# A nanobody against a DUF6876 domain-containing protein

An aspartate on a helix, surrounded by aromatic and aliphatic side chains, was the most distinctive residue of the site studied here. The target was a DUF6876 domain-containing protein from Hyphomicrobiales, possibly a single domain of it, and the binder was a nanobody (VHH).

Target sequence: MTTRKKLNPAIMAQFTGSETFYRYGLAGDILFTEGVKYVADIAGAYWLLDIICIANVYEPKVRAEEFQLWVLCVGDNATSIVTCDDGNGNIVYEQVLNFTDFPEPGIRLYFCNGTILLPSEY

Starting nanobody: EVQLVESGGGLVQAGGSLRLFCAASGFTVSSYVMAWLRQAPGKRREWVALILPFGRKYYADSVKDRFTISRDNAKNTVSLQMNSLKPEDTAIYFCARFSVGEPVLWGQGTQVTVSS

Every structure and binding outcome described here came from computation rather than experiment. Residues were numbered sequentially along each chain, without an antibody numbering scheme.

In the starting model, Val33 of the binder's CDR1 rested against that aspartate, target Asp50. CDR2 covered the target's helical residues Trp47, Ile51, Ile54 and Tyr58, and reached Glu59 in a loop and Tyr93, Glu94 and Leu97 in a strand. CDR3 met target Tyr24, Leu26, Phe32, Tyr46 and Lea49's part of the helix, while the binder's framework Trp47 packed against and hydrogen-bonded to target Tyr58. Each variant was made from, and compared with, the working design, meaning the best one at that point.

## Y58W

Y58W, in CDR2, was predicted to weaken binding. The binder's Tyr58 had lain against target Ile54, Tyr58 and Glu59 and hydrogen-bonded to the glutamate. The variant could not be placed confidently on the target, so its contacts were unknown, but tryptophan's larger ring and lack of a hydroxyl may both have mattered. The starting nanobody remained the working design.

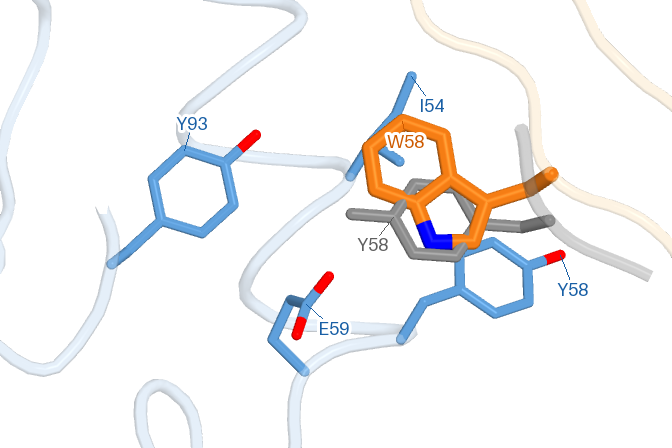
Y58W, with the old side chain in gray, the new one in orange, and target Ile54, Tyr58, Glu59 and Tyr93 in blue. In every panel, a dashed line is a polar contact in that particular model; the text goes by what most predictions agree on, which may be fewer bonds.

## R56N

The CDR2 mutation R56N was computed to be unfavorable and was dropped. The binder's Arg56 had formed a salt bridge with target Glu59, leaned on Tyr93 and hydrogen-bonded to the backbone of Glu94. No reliable pose emerged with asparagine, which is neutral and was probably too short to link that loop and strand.

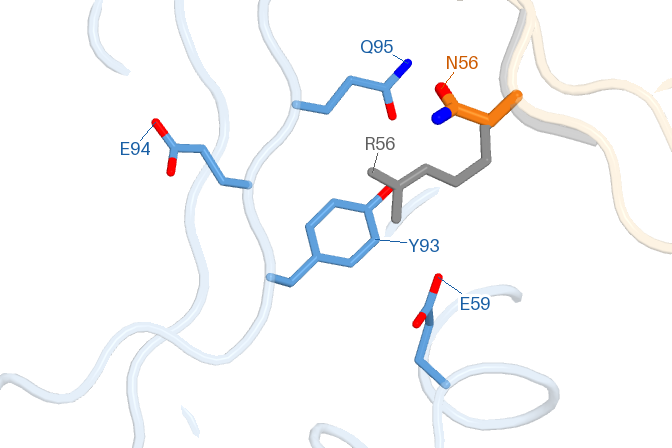
R56N, laid onto the earlier design's pose, with target Glu59, Tyr93, Glu94 and Gln95.

## L50G

With L50G, the modelled interface deteriorated. Leu50 of CDR2 had made nonpolar contact with target Ile54 and Tyr58. Glycine has no side chain to cover them and also loosens the backbone, either of which could explain why the variant's placement was uncertain. Leucine was retained.

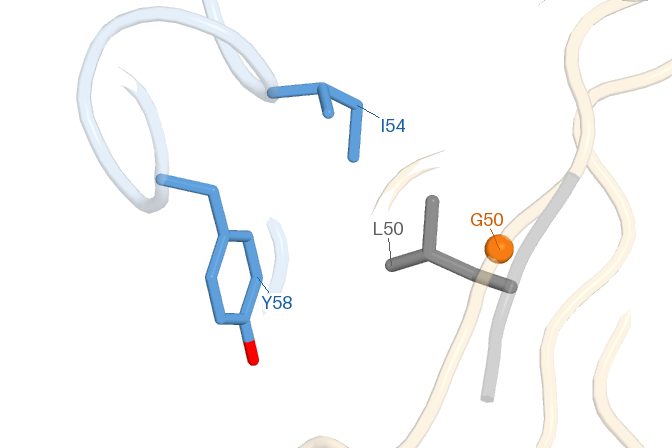
L50G beside target Ile54 and Tyr58.

## S99E

In CDR3, S99E was expected to reduce affinity and was not kept. The binder's Ser99 had only grazed target Tyr24, Tyr46 and Asp50. Although the variant gave no dependable structure of the complex, repulsion between the new carboxylate and that of Asp50 was a plausible cause.

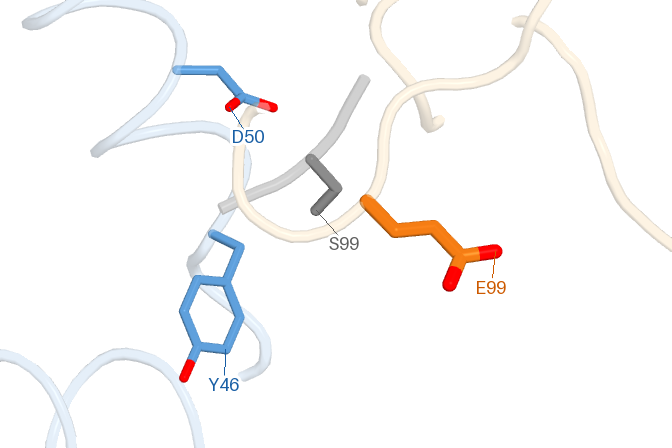
S99E with target Tyr46 and Asp50.

## L52F

L52F was predicted to weaken binding greatly. Leu52 of CDR2 had sat against target Ile51 and Ile54, about one helical turn apart. A rigid aromatic ring may have fitted these branched side chains less well than leucine did, though no trustworthy pose was available to confirm it. The working design was unchanged.

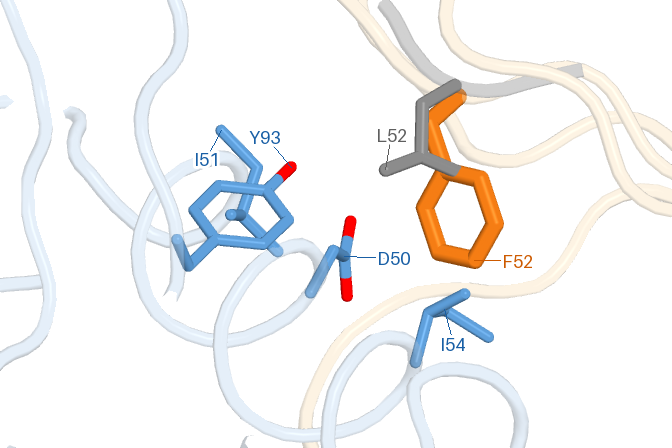
L52F, superposed on the earlier design's pose, with target Asp50, Ile51, Ile54 and Tyr93.

## Y58L

Lower affinity was expected from Y58L, which was discarded. Leucine kept this CDR2 position hydrophobic but lacked both the ring that had met target Ile54 and Tyr58 and a hydroxyl to offer Glu59. The binding mode was unresolved, and the result suggested that hydrophobicity alone was insufficient here.

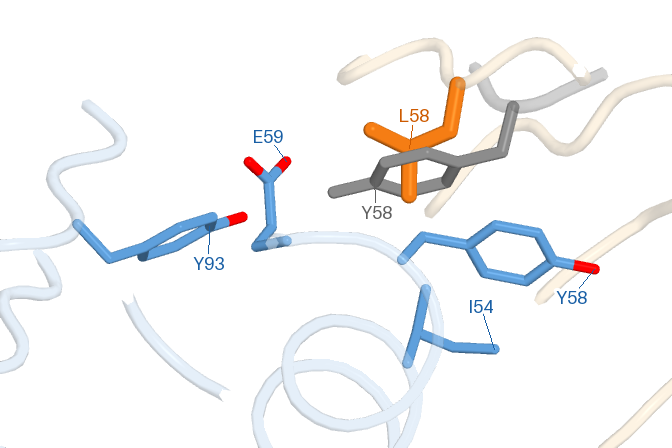
Y58L near target Ile54, Tyr58, Glu59 and Tyr93.

## L52S

The modelled interface deteriorated sharply with L52S, and the mutation was set aside. No convincing pose was found; small, polar serine presumably could not replace leucine's packing on target Ile51 and Ile54. Together with L52F, this pointed to a CDR2 position sensitive to both larger and smaller side chains.

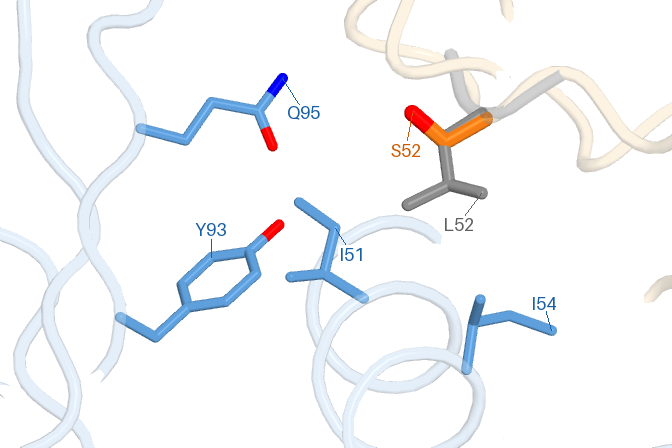
L52S, overlaid on the earlier design's pose, with target Ile51, Ile54, Tyr93 and Gln95.

## F54L

F54L was computed to be unfavorable. Phe54 of CDR2 had bridged target Trp47 on the helix and Leu97 on the strand. The variant's orientation was uncertain, but leucine, though also nonpolar, may have lacked the reach and flat surface to engage both. Phenylalanine stayed.

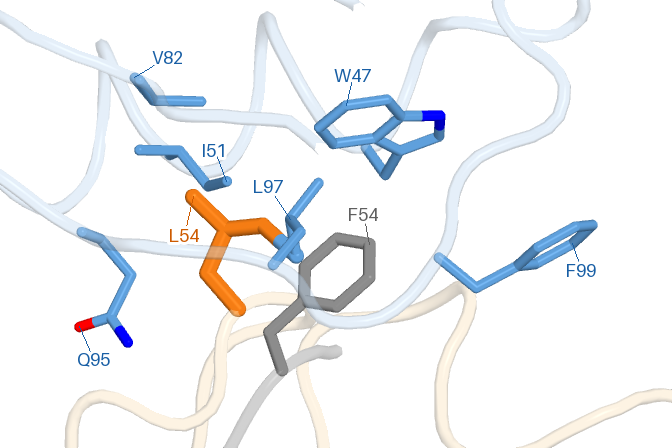
F54L among target Trp47, Ile51, Val82, Gln95, Leu97 and Phe99.

## F54K

Weaker binding was predicted for F54K, which was not adopted. Lysine replaced the ring lying against target Trp47 and Leu97 with a flexible, charged chain. In the absence of a credible pose, lost aromatic packing and the cost of burying a charge were only likely explanations.

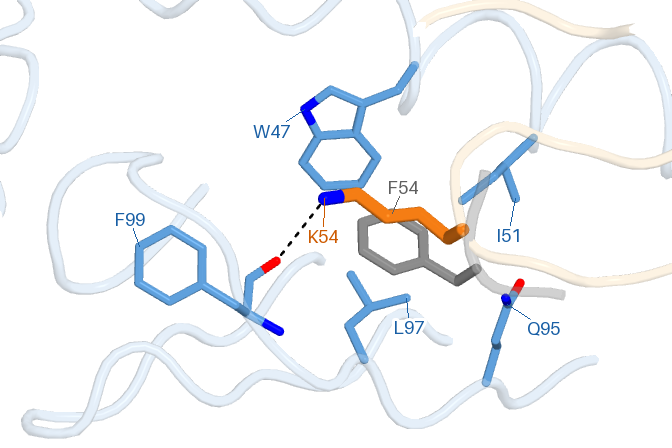
F54K with target Trp47, Ile51, Gln95, Leu97 and Phe99.

## V100P

V100P was expected to reduce affinity. Val100 of CDR3 had nestled in a hydrophobic cluster formed by target Tyr24, Phe32, Tyr46 and Leu49. Proline is similar in size but restricts the backbone and removes its amide hydrogen, so it may have distorted the loop. The variant could not be positioned reliably, and valine was kept.

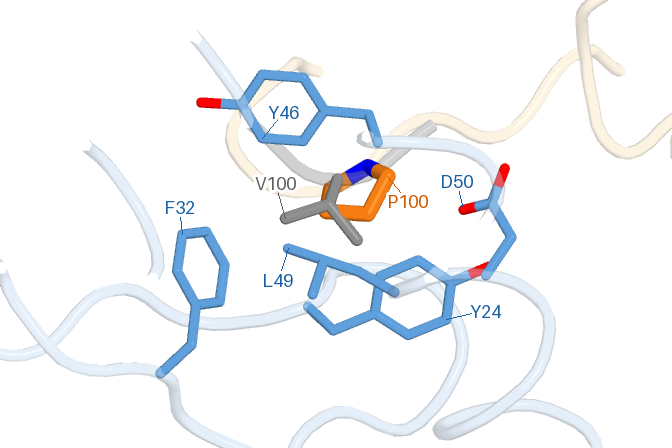
V100P among target Tyr24, Phe32, Tyr46, Leu49 and Asp50.

## Y58H

Y58H was predicted to weaken binding and was left behind. Histidine is aromatic and can form hydrogen bonds, but it was perhaps too short to reach target Glu59 while covering Ile54 and Tyr58; its own contacts could not be established. Tyrosine thus seemed to combine shape and hydrogen bonding in a way that tryptophan, leucine and histidine did not.

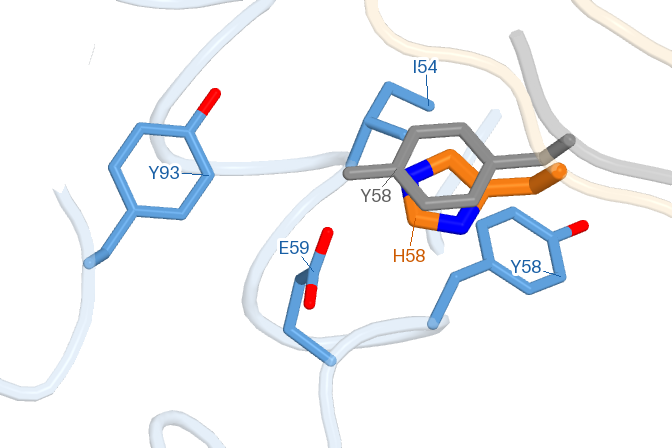
Y58H beside target Ile54, Tyr58, Glu59 and Tyr93.

## R56S

The computed effect of R56S was unfavorable, so arginine remained. Serine could not form the salt bridge with target Glu59 and was unlikely to reach Tyr93 or the Glu94 backbone. As with asparagine, the complex was poorly defined, consistent with a need for length, positive charge or both at this CDR2 position.

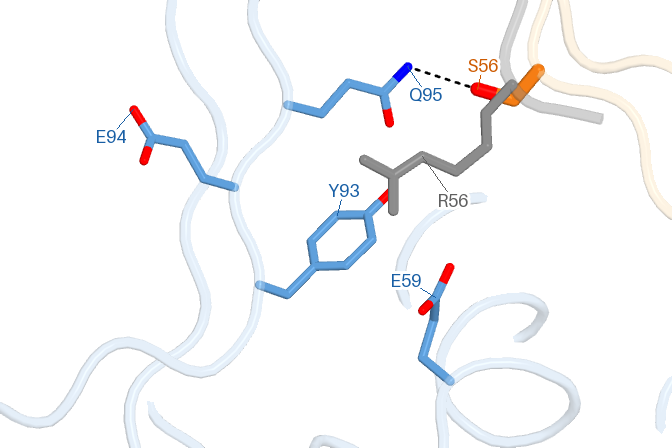
R56S near target Glu59, Tyr93, Glu94 and Gln95.

## S99A

Under S99A the modelled interface deteriorated, and the mutation was not carried forward. The serine's glancing contacts with target Tyr24, Tyr46 and Asp50 did not readily explain this, and alanine yielded no firm pose. Possibly this CDR3 position benefited from a hydrogen-bond donor near the aspartate, which neither alanine nor glutamate supplied.

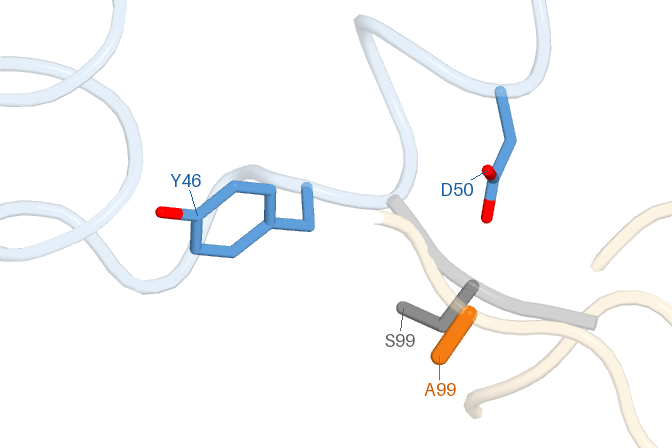
S99A beside target Tyr46 and Asp50.

## F98W

F98W, in CDR3, was expected to enhance affinity, and the variant became the working design. The binder's Phe98 had packed against target Leu26, and Trp98 did the same. The indole may have suited that nonpolar loop residue better, but with the partner unchanged, the contacts did not explain the gain.

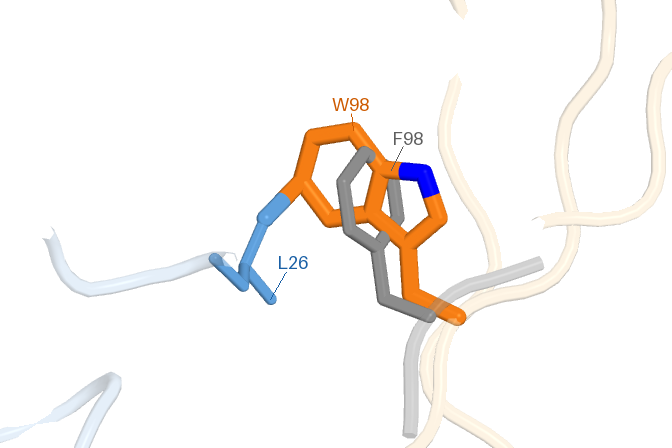
F98W next to target Leu26.

## S99R

S99R was predicted to strengthen binding and joined F98W in the working design. Where the binder's Ser99 had merely brushed target Asp50, Arg99 formed a salt bridge with it and packed against both Asp50 and Tyr46. The pose shifted, and the binder's Trp98 also came to lie against Asp50.

Complementing the aspartate offered one reading of all the substitutions at this position: glutamate opposed its charge, alanine removed a potential hydrogen-bond donor, and arginine brought donors and a positive charge. The first two, however, had been tested without Trp98.

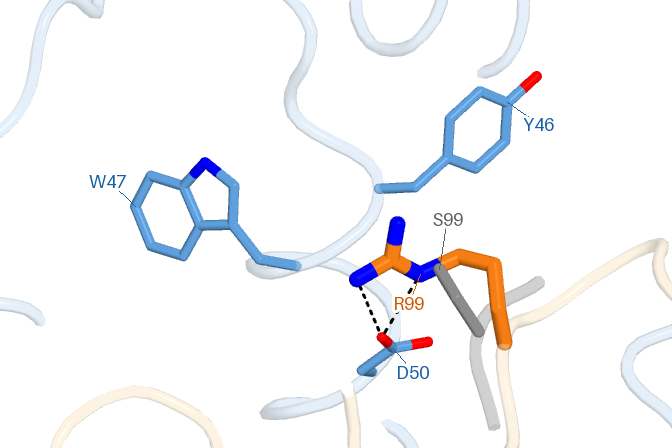
S99R with target Tyr46, Trp47 and Asp50.

## L52D

L52D was computed to be strongly unfavorable and was rejected. It put a carboxylate where the binder's leucine had met target Ile51 and Ile54, whose side chains cannot compensate a charge for lost water. The model did not settle on a pose. Large predicted losses with phenylalanine, serine and aspartate implied that both shape and nonpolar character mattered at this CDR2 position.

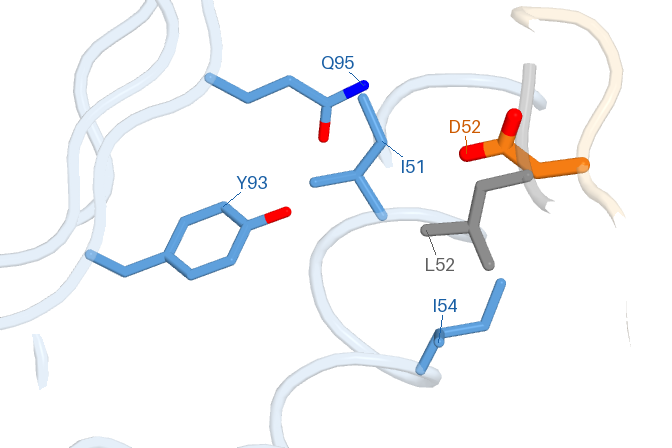
L52D near target Ile51, Ile54, Tyr93 and Gln95.

## W98G

W98G left predicted binding about the same, and the working design kept its tryptophan. In that design, Trp98 of CDR3 lay against target Leu26, Asp50, Cys53 and Ile54, whereas glycine only skimmed Tyr24, Leu26 and Asp50.

The nanobody also shifted. Its Val33 gained contact with target Leu26, its Leu50 gained contact with target Ile54, and its Gly101 formed a backbone-to-backbone hydrogen bond with target Arg23, although its Arg99 lost packing against Asp50. The new contacts may have offset the missing ring, which cautioned against reading F98W as a simple demand for bulk.

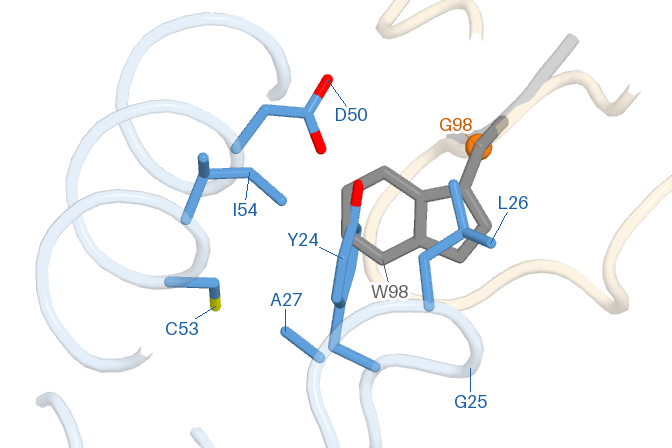
W98G with target Tyr24, Gly25, Leu26, Ala27, Asp50, Cys53 and Ile54.

## P103E

With P103E, the modelled interface improved, and the mutation entered the working design. Neither proline nor glutamate at this CDR3 position made persistent contact with the target, so the contacts left the result unexplained. An indirect effect on the loop's conformation was possible but was not demonstrated.

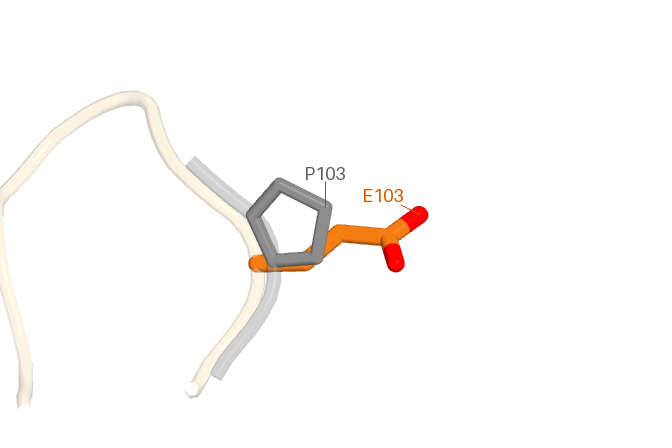
P103E, with no target residue close enough to be drawn.

## The design carrying F98W, S99R and P103E

The best design overall combined these three CDR3 mutations. It was predicted to bind far more strongly than the starting nanobody, although its interface was modelled with only moderate confidence.

Final nanobody: EVQLVESGGGLVQAGGSLRLFCAASGFTVSSYVMAWLRQAPGKRREWVALILPFGRKYYADSVKDRFTISRDNAKNTVSLQMNSLKPEDTAIYFCARWRVGEEVLWGQGTQVTVSS

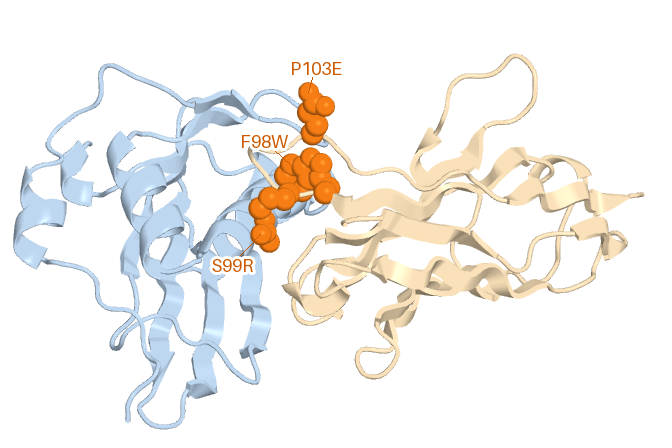
The whole final complex, with the target in pale blue, the binder in pale orange, and the side chains changed by F98W, S99R and P103E as orange spheres.

## What the predictions favored against this target

In CDR2, the predictions favored preserving a close fit to the target's helical face and nearby strand. Binder position 52 was the most sensitive, preferring leucine against target Ile51 and Ile54 to the aromatic, small polar and acidic alternatives. Leucine at 50 and phenylalanine at 54 supplied nonpolar packing, the former on target Tyr58 and the latter on target Trp47 and Leu97. Target Glu59 was best served by a long, positive arginine at binder position 56 and a hydrogen-bonding tyrosine at 58. The binder's Val33 and Pro53 also made contact but were never varied.

In CDR3, the models favored arginine at 99 to pair with target Asp50, and valine at 100, which occupied the hydrophobic cluster and, in the final design, hydrogen-bonded through its backbone to the same aspartate. Tryptophan was preferred to phenylalanine at 98, although glycine did about as well as tryptophan in a shifted pose. Glutamate was preferred to proline at 103 for no evident structural reason.

The predictions argued against an acid at binder position 52 or 99, alanine at 99, proline at 100, glycine at 50, short neutral residues at 56, and exchanging the aromatic side chains at 54 and 58. Overall, they favored well-fitted nonpolar side chains over the target's hydrophobic surface, with an arginine facing each of its acidic residues Asp50 and Glu59.